# Side-chain edits in a nanobody designed against a glyoxalase-family protein

The target is a glyoxalase/fosfomycin resistance/dioxygenase domain-containing protein.

Target sequence: MVTVQPYLNFKGTTEAAFTFYKSVFGGEFIAMQRFKDTPEGARLPAHEQDKIMHAALAIGKNTVLMATDALESAGHQVQEGTNFHLSLQVESEQEADALFAALAEGGKVNMPLQSTFWGDYFGMLQDRFGIQWMISYTYPVAVGQTASDQQAGTVV

Starting nanobody, numbered sequentially: QLQLVESGGGLVQPGGSLRLSCEASGFIGRPYLGGWYRQAPGKQRELVAFIFNPFITLYADSVKGRFTISRDNAKNTVYLQMNSLRPEDTAIYYCAAYILEGGKWPEYWGKGTPVTVSS

All structures and effects on binding described here are computed predictions, not measurements.

## 1. Ile56Leu and Leu58Val

Relative to the starting design, which serves as the template, the Ile56Leu/Leu58Val variant is predicted to bind far worse. In the binder's CDR2, Ile56 lies against target Phe35, Leu71, Ala74 and His76, and Leu58 against target Arg43. The variant cannot be placed reliably on the target. Both edits preserve hydrophobicity, so side-chain shape may matter at either position.

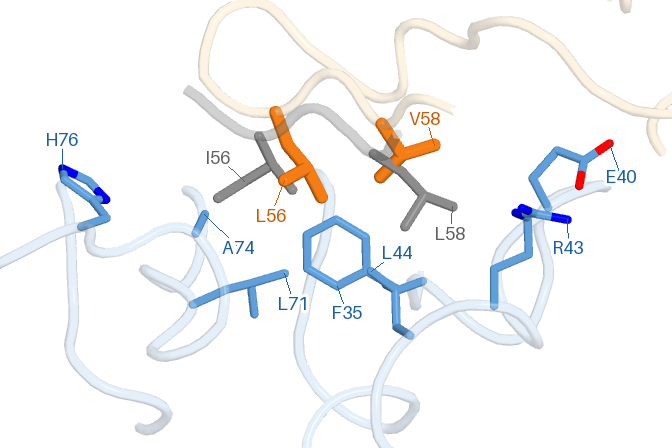
Ile56Leu and Leu58Val, with old side chains in gray, new ones in orange and target residues, including Phe35, Arg43 and Leu71, in blue. The close-ups each come from a single predicted structure, whose polar contacts are dashed; some don't hold up in repeat predictions, and the text doesn't count them.

## 2. Phe52Val

Phe52Val is expected to weaken binding greatly. The CDR2 ring it removes touches target Phe35, Thr38, Glu40, Gly41, Leu44 and Met53, and no dependable complex emerges without it. Valine is presumably too small to span this patch.

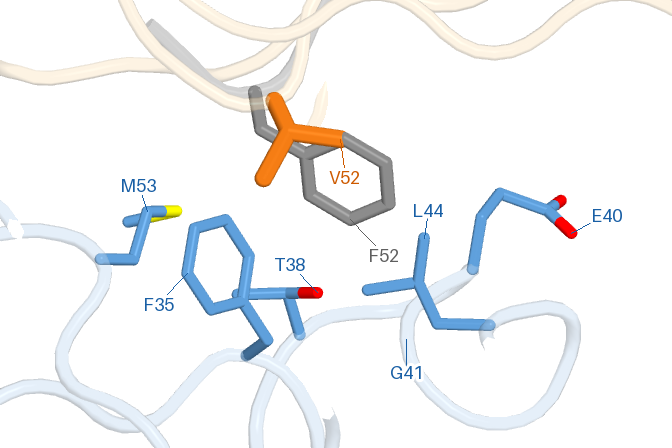
Phe52Val laid onto the template's pose, near target Phe35, Leu44 and Met53.

## 3. Phe52Ser and Ile56Val

Applied together, Phe52Ser and Ile56Val yield a much looser predicted binder. Both shrink CDR2 side chains that meet target Phe35, and the binding mode becomes uncertain. Losing the ring could suffice to explain this, so the effect of Ile56Val is unresolved.

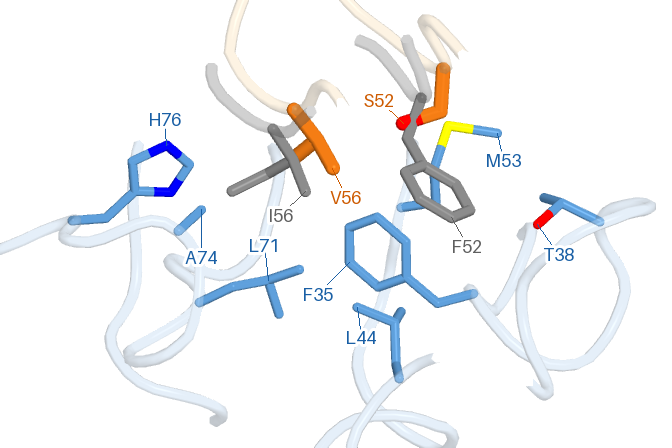
Phe52Ser and Ile56Val beside target Phe35, Met53 and Leu71.

## 4. Ile28Pro and Ile56Thr

With Ile28Pro and Ile56Thr, the nanobody ends up with better predicted binding, and this variant becomes the template. Binder Thr56, branched like isoleucine but smaller and more polar, keeps target Phe35 and Leu71 while giving up Ala74 and His76. Position 28 in CDR1 makes no persistent contact before or after. The contacts do not explain the gain, and neither edit can be credited alone.

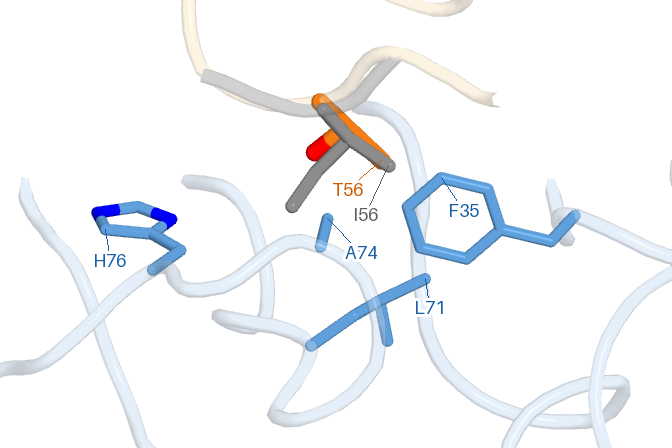
Ile56Thr with target Phe35, Leu71, Ala74 and His76.

## 5. Pro31Glu

Compared with the template, the Pro31Glu variant is predicted to bind better, and the edit is carried forward. Neither residue at this CDR1 position steadily touches the target. Altered loop flexibility or charge might contribute, but the contacts offer no explanation.

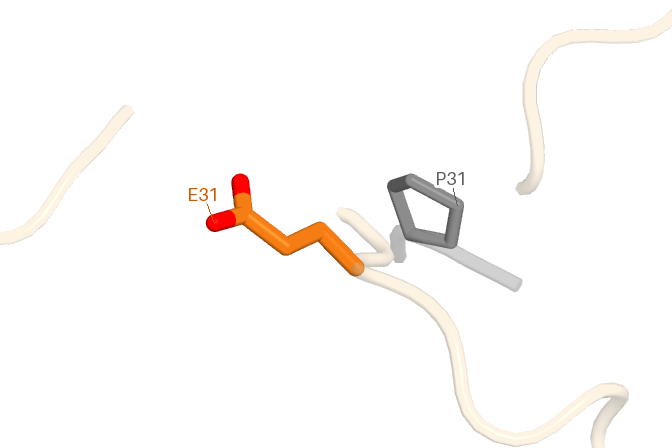
Pro31Glu, with no target residue near enough to draw.

## 6. Trp105Asn

Trp105Asn is expected to weaken binding. In CDR3, Trp105 hydrogen-bonds to the backbone of target Asp37 and covers target Thr38, Pro39 and Met53. Asparagine retains the bond but none of the packing, which suggests that the broad indole surface is valuable in itself.

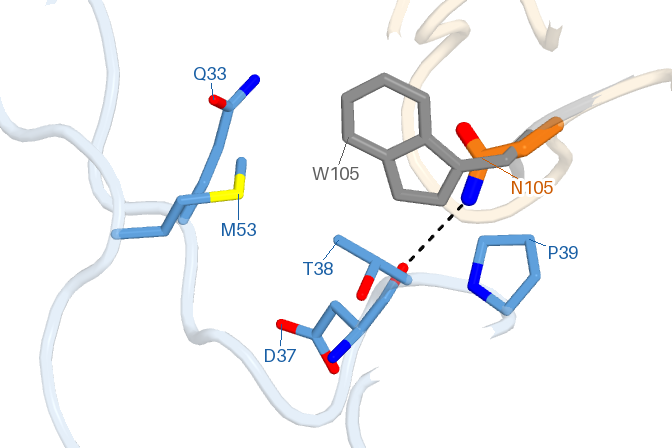
Trp105Asn beside target Asp37, Thr38, Pro39 and Met53.

## 7. Pro54Val and Phe55Arg

Pro54Val and Phe55Arg, introduced into CDR2, yield a looser modelled binder. Binder Phe55 rests on target Tyr7, Thr68 and His76. Arginine instead hydrogen-bonds to target Asn9 and, through its own backbone, to target His76, which binder Thr56 now also touches. These contacts may not repay the lost aromatic packing, although position 54, without a steady contact of its own, could affect the loop's shape.

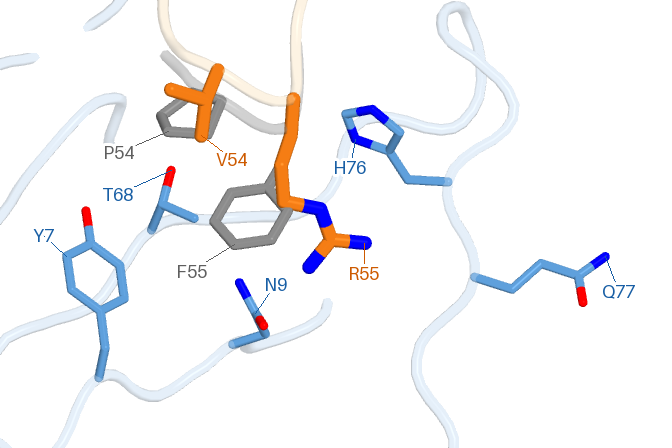
Pro54Val and Phe55Arg near target Tyr7, Asn9, Thr68 and His76.

## 8. Phe52Lys and Asn53Met

As for Phe52Lys with Asn53Met, predicted binding ends up far worse. The pair puts a charge where the CDR2 ring meets a largely nonpolar patch, and removes binder Asn53, which hydrogen-bonds to target Thr68 and the backbone of target Met53. Either change might account for the lack of a credible bound arrangement.

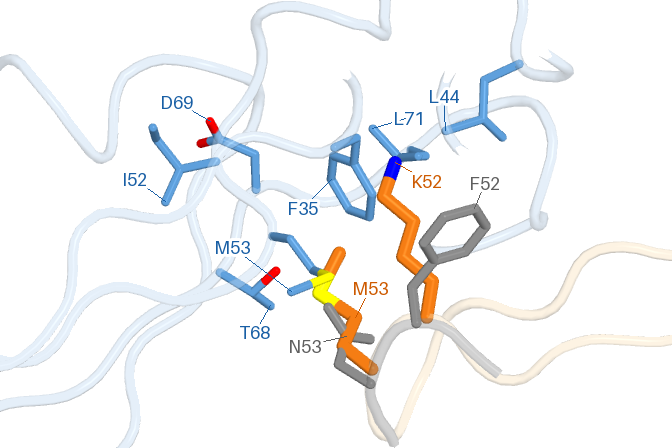
Phe52Lys and Asn53Met superimposed on the template's pose, near target Phe35, Met53 and Thr68.

## 9. Phe55Gln

Relative to the template, the Phe55Gln variant is computed to bind worse. Like arginine, glutamine hydrogen-bonds to target Asn9 and uses its backbone to bond to target His76, while the packing against target Tyr7, Thr68 and His76 disappears. Because this edit stands alone, it supports the inference that a ring suits this site better than added hydrogen bonds, which must compete with water.

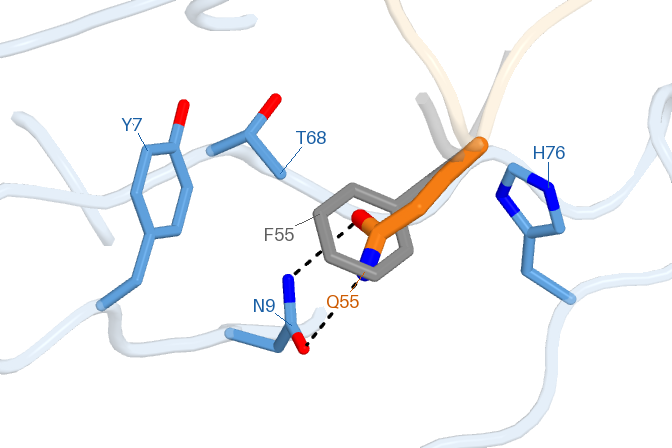
Phe55Gln with target Tyr7, Asn9, Thr68 and His76.

## 10. Tyr98Glu

Tyr98Glu is expected to weaken binding. This CDR3 position still touches target Pro39, but the new carboxylate lies near target Glu40, as binder Glu107 now does. Binder Leu47 loses target Glu40, binder Phe52 loses target Thr38, and binder Trp105 loses its hydrogen bond. Repulsion plausibly unsettles the region, outweighing a new contact between binder Phe55 and target Asn9.

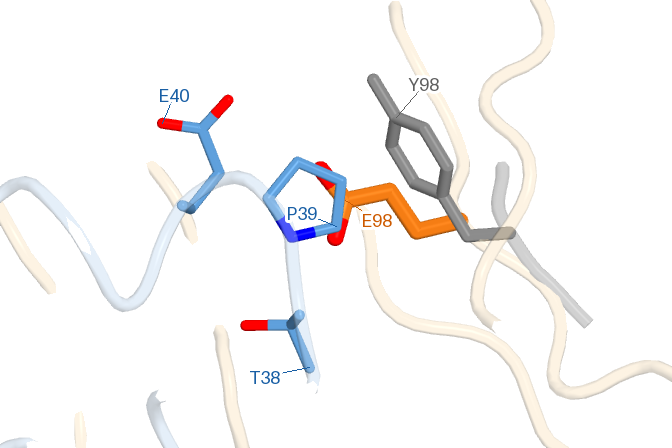
Tyr98Glu beside target Thr38, Pro39 and Glu40.

## 11. Leu33Ile

Leu33Ile yields a binder predicted to be roughly equivalent to the template, and is not retained. Isoleucine at this CDR1 position keeps target Thr38 but no longer reaches target Met53, a contact that appears dispensable here.

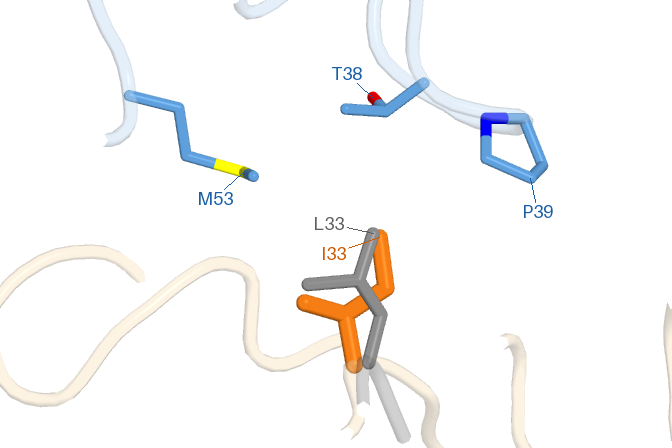
Leu33Ile with target Thr38, Pro39 and Met53.

## 12. Leu33Met and Phe55Lys

With Leu33Met and Phe55Lys, computed binding ends up far worse. Methionine preserves the CDR1 contacts with target Thr38 and Met53. Lysine forfeits the ring's packing and offers only a bond from its backbone to target His76, which binder Thr56 also comes to touch. The lost ring is the likelier cause, though the edits are not separated.

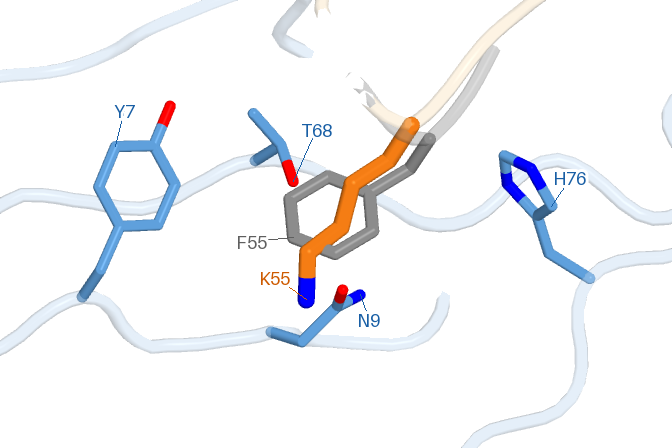
Phe55Lys near target Tyr7, Asn9, Thr68 and His76.

## 13. Thr56Ile and Ile99Arg

Against the template, the Thr56Ile/Ile99Arg variant is predicted to bind worse. Restoring binder Ile56 recovers the contacts with target Ala74 and His76, while position 99 in CDR3 has no consistent contact in either form. Either edit could be responsible, but additional contacts evidently do not guarantee a better prediction.

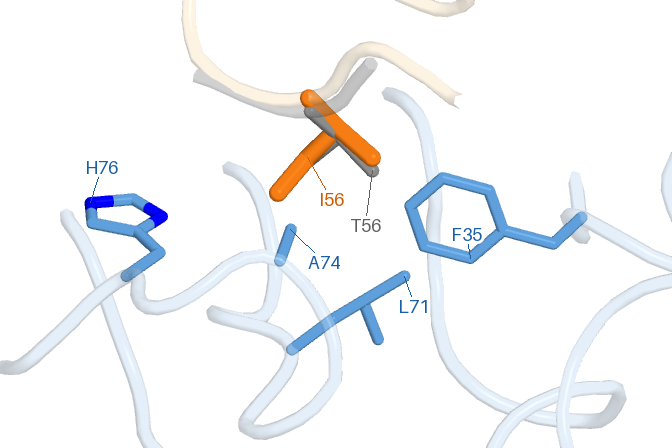
Thr56Ile with target Phe35, Leu71, Ala74 and His76.

## 14. Phe52Leu

Phe52Leu is expected to weaken binding severely. Leucine reaches target Phe35 and Leu44 but misses Thr38, Glu40, Gly41 and Met53. Binder Leu33 also loses target Met53, while binder Leu58 gains target Glu40 and Leu44. As with valine, hydrophobicity seems insufficient without the breadth of a flat ring.

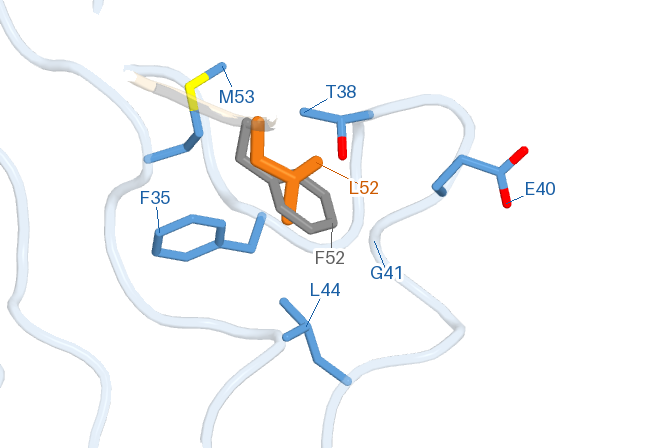
Phe52Leu among target Phe35, Thr38, Glu40, Gly41, Leu44 and Met53.

## 15. Leu58Ile

Leu58Ile, applied to the template, yields about the same predicted binding and is not kept. Both isomers lie against target Arg43, so this CDR2 contact appears to tolerate a change in branching.

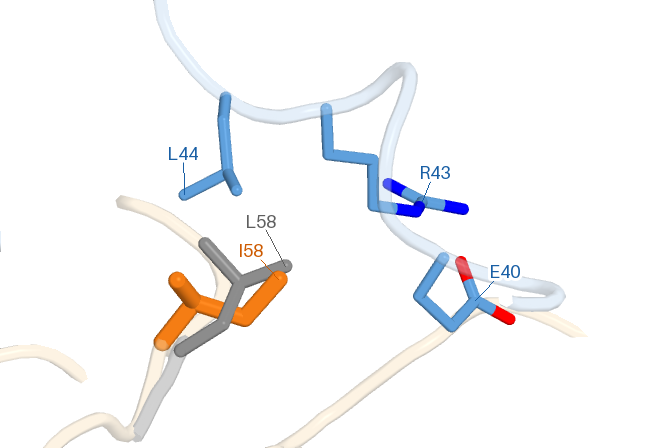
Leu58Ile beside target Glu40, Arg43 and Leu44.

## 16. Phe50Arg and Trp105Arg

As for Phe50Arg with Trp105Arg, the nanobody is modelled as binding far worse. In the template, Phe50 of CDR2 leans on target Glu40, and binder Trp105 bonds to the backbone of target Asp37. Arginines might seem suited to these acidic neighbours, yet the variant finds no reliable placement. Lost aromatic packing may outweigh any charge attraction.

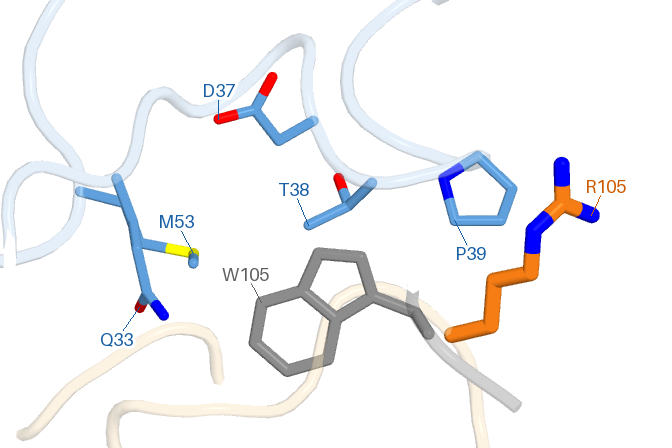
Trp105Arg near target Asp37, Thr38, Pro39 and Met53.

## 17. Phe52Thr and Leu58Trp

Relative to the template, the Phe52Thr/Leu58Trp variant is predicted to bind far worse. Its position on the target is too uncertain to assign contacts. Removing the binder's Phe52 ring is again a plausible cause, although tryptophan could also crowd target Arg43.

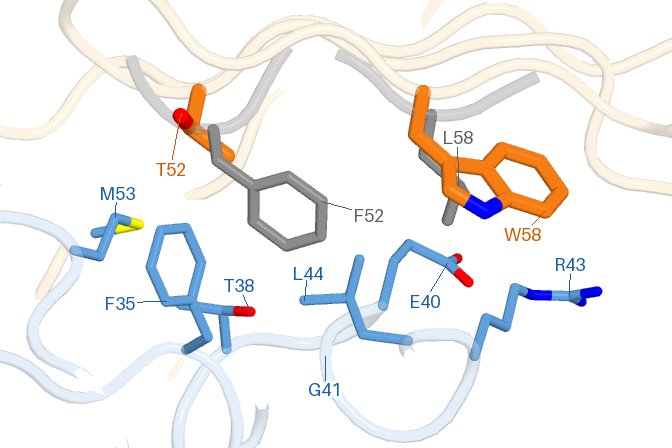
Phe52Thr and Leu58Trp laid onto the template's pose, near target Phe35, Arg43, Leu44 and Met53.

## 18. Gly34Ala and Pro54Glu

Gly34Ala and Pro54Glu together are expected to improve binding, and both enter the template. Neither position, in CDR1 and CDR2 respectively, engages the target steadily before or after. They adjoin binder Leu33, Asn53 and Phe55 and might help position them, but this is conjecture, and their separate effects are unknown.

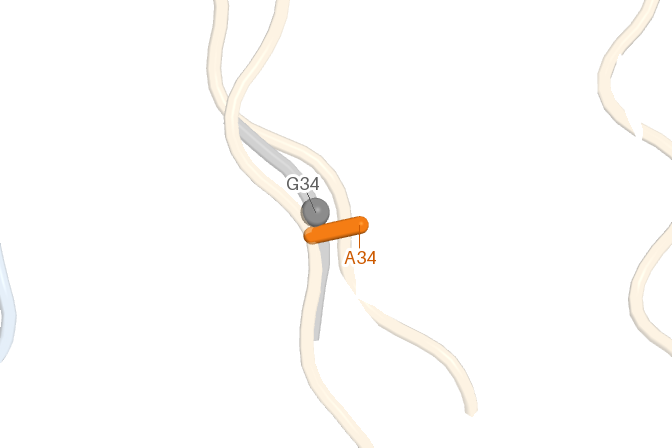
Gly34Ala, with no target residue close enough to show.

## The resulting design and the target's preferences

The best design overall carries Ile28Pro, Pro31Glu, Gly34Ala, Pro54Glu and Ile56Thr. It is predicted to bind far better than the starting nanobody, with moderate confidence in the modelled interface.

Final sequence: QLQLVESGGGLVQPGGSLRLSCEASGFPGREYLAGWYRQAPGKQRELVAFIFNEFTTLYADSVKGRFTISRDNAKNTVYLQMNSLRPEDTAIYYCAAYILEGGKWPEYWGKGTPVTVSS

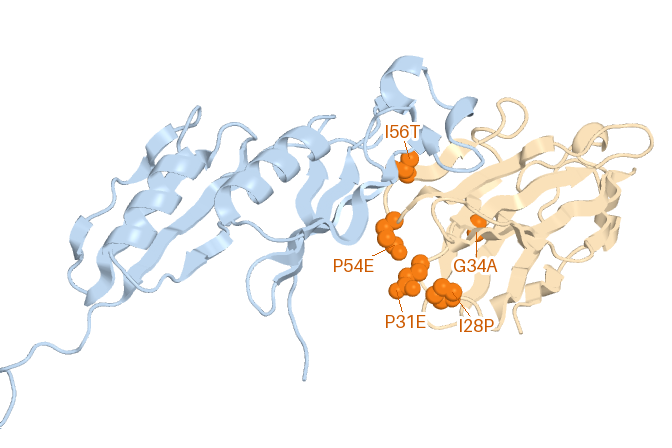
The final complex, with the target in pale blue, the binder in pale orange and side chains that differ from the start as orange spheres.

The predictions favor an interface carried by the binder's aromatic side chains. The clearest case is Phe52, spanning the target patch around Phe35, Leu44 and Met53. Binder Phe55 covers target Tyr7, Asn9, Thr68 and His76 in the final design, while binder Trp105 combines a bond to the target backbone with packing over target Thr38, Pro39 and Met53. Binder Tyr98 meets target Pro39. Hydrogen bonds from binder Asn53 to target Met53 and Thr68, and from framework Tyr37 to target Glu40, accompany these rings, though their value is not isolated.

Around them, the predictions accept leucine or isoleucine at binder positions 33 and 58, and favor threonine at 56 in combination with Pro28. They disfavor smaller or polar substitutes for the rings at 52, 55 and 105, even where hydrogen bonds survive or form, and an acidic residue at 98 beside target Glu40. Every predicted gain includes an edit at a loop position without steady target contact, so the favored course is to preserve the aromatic core and vary the residues around it.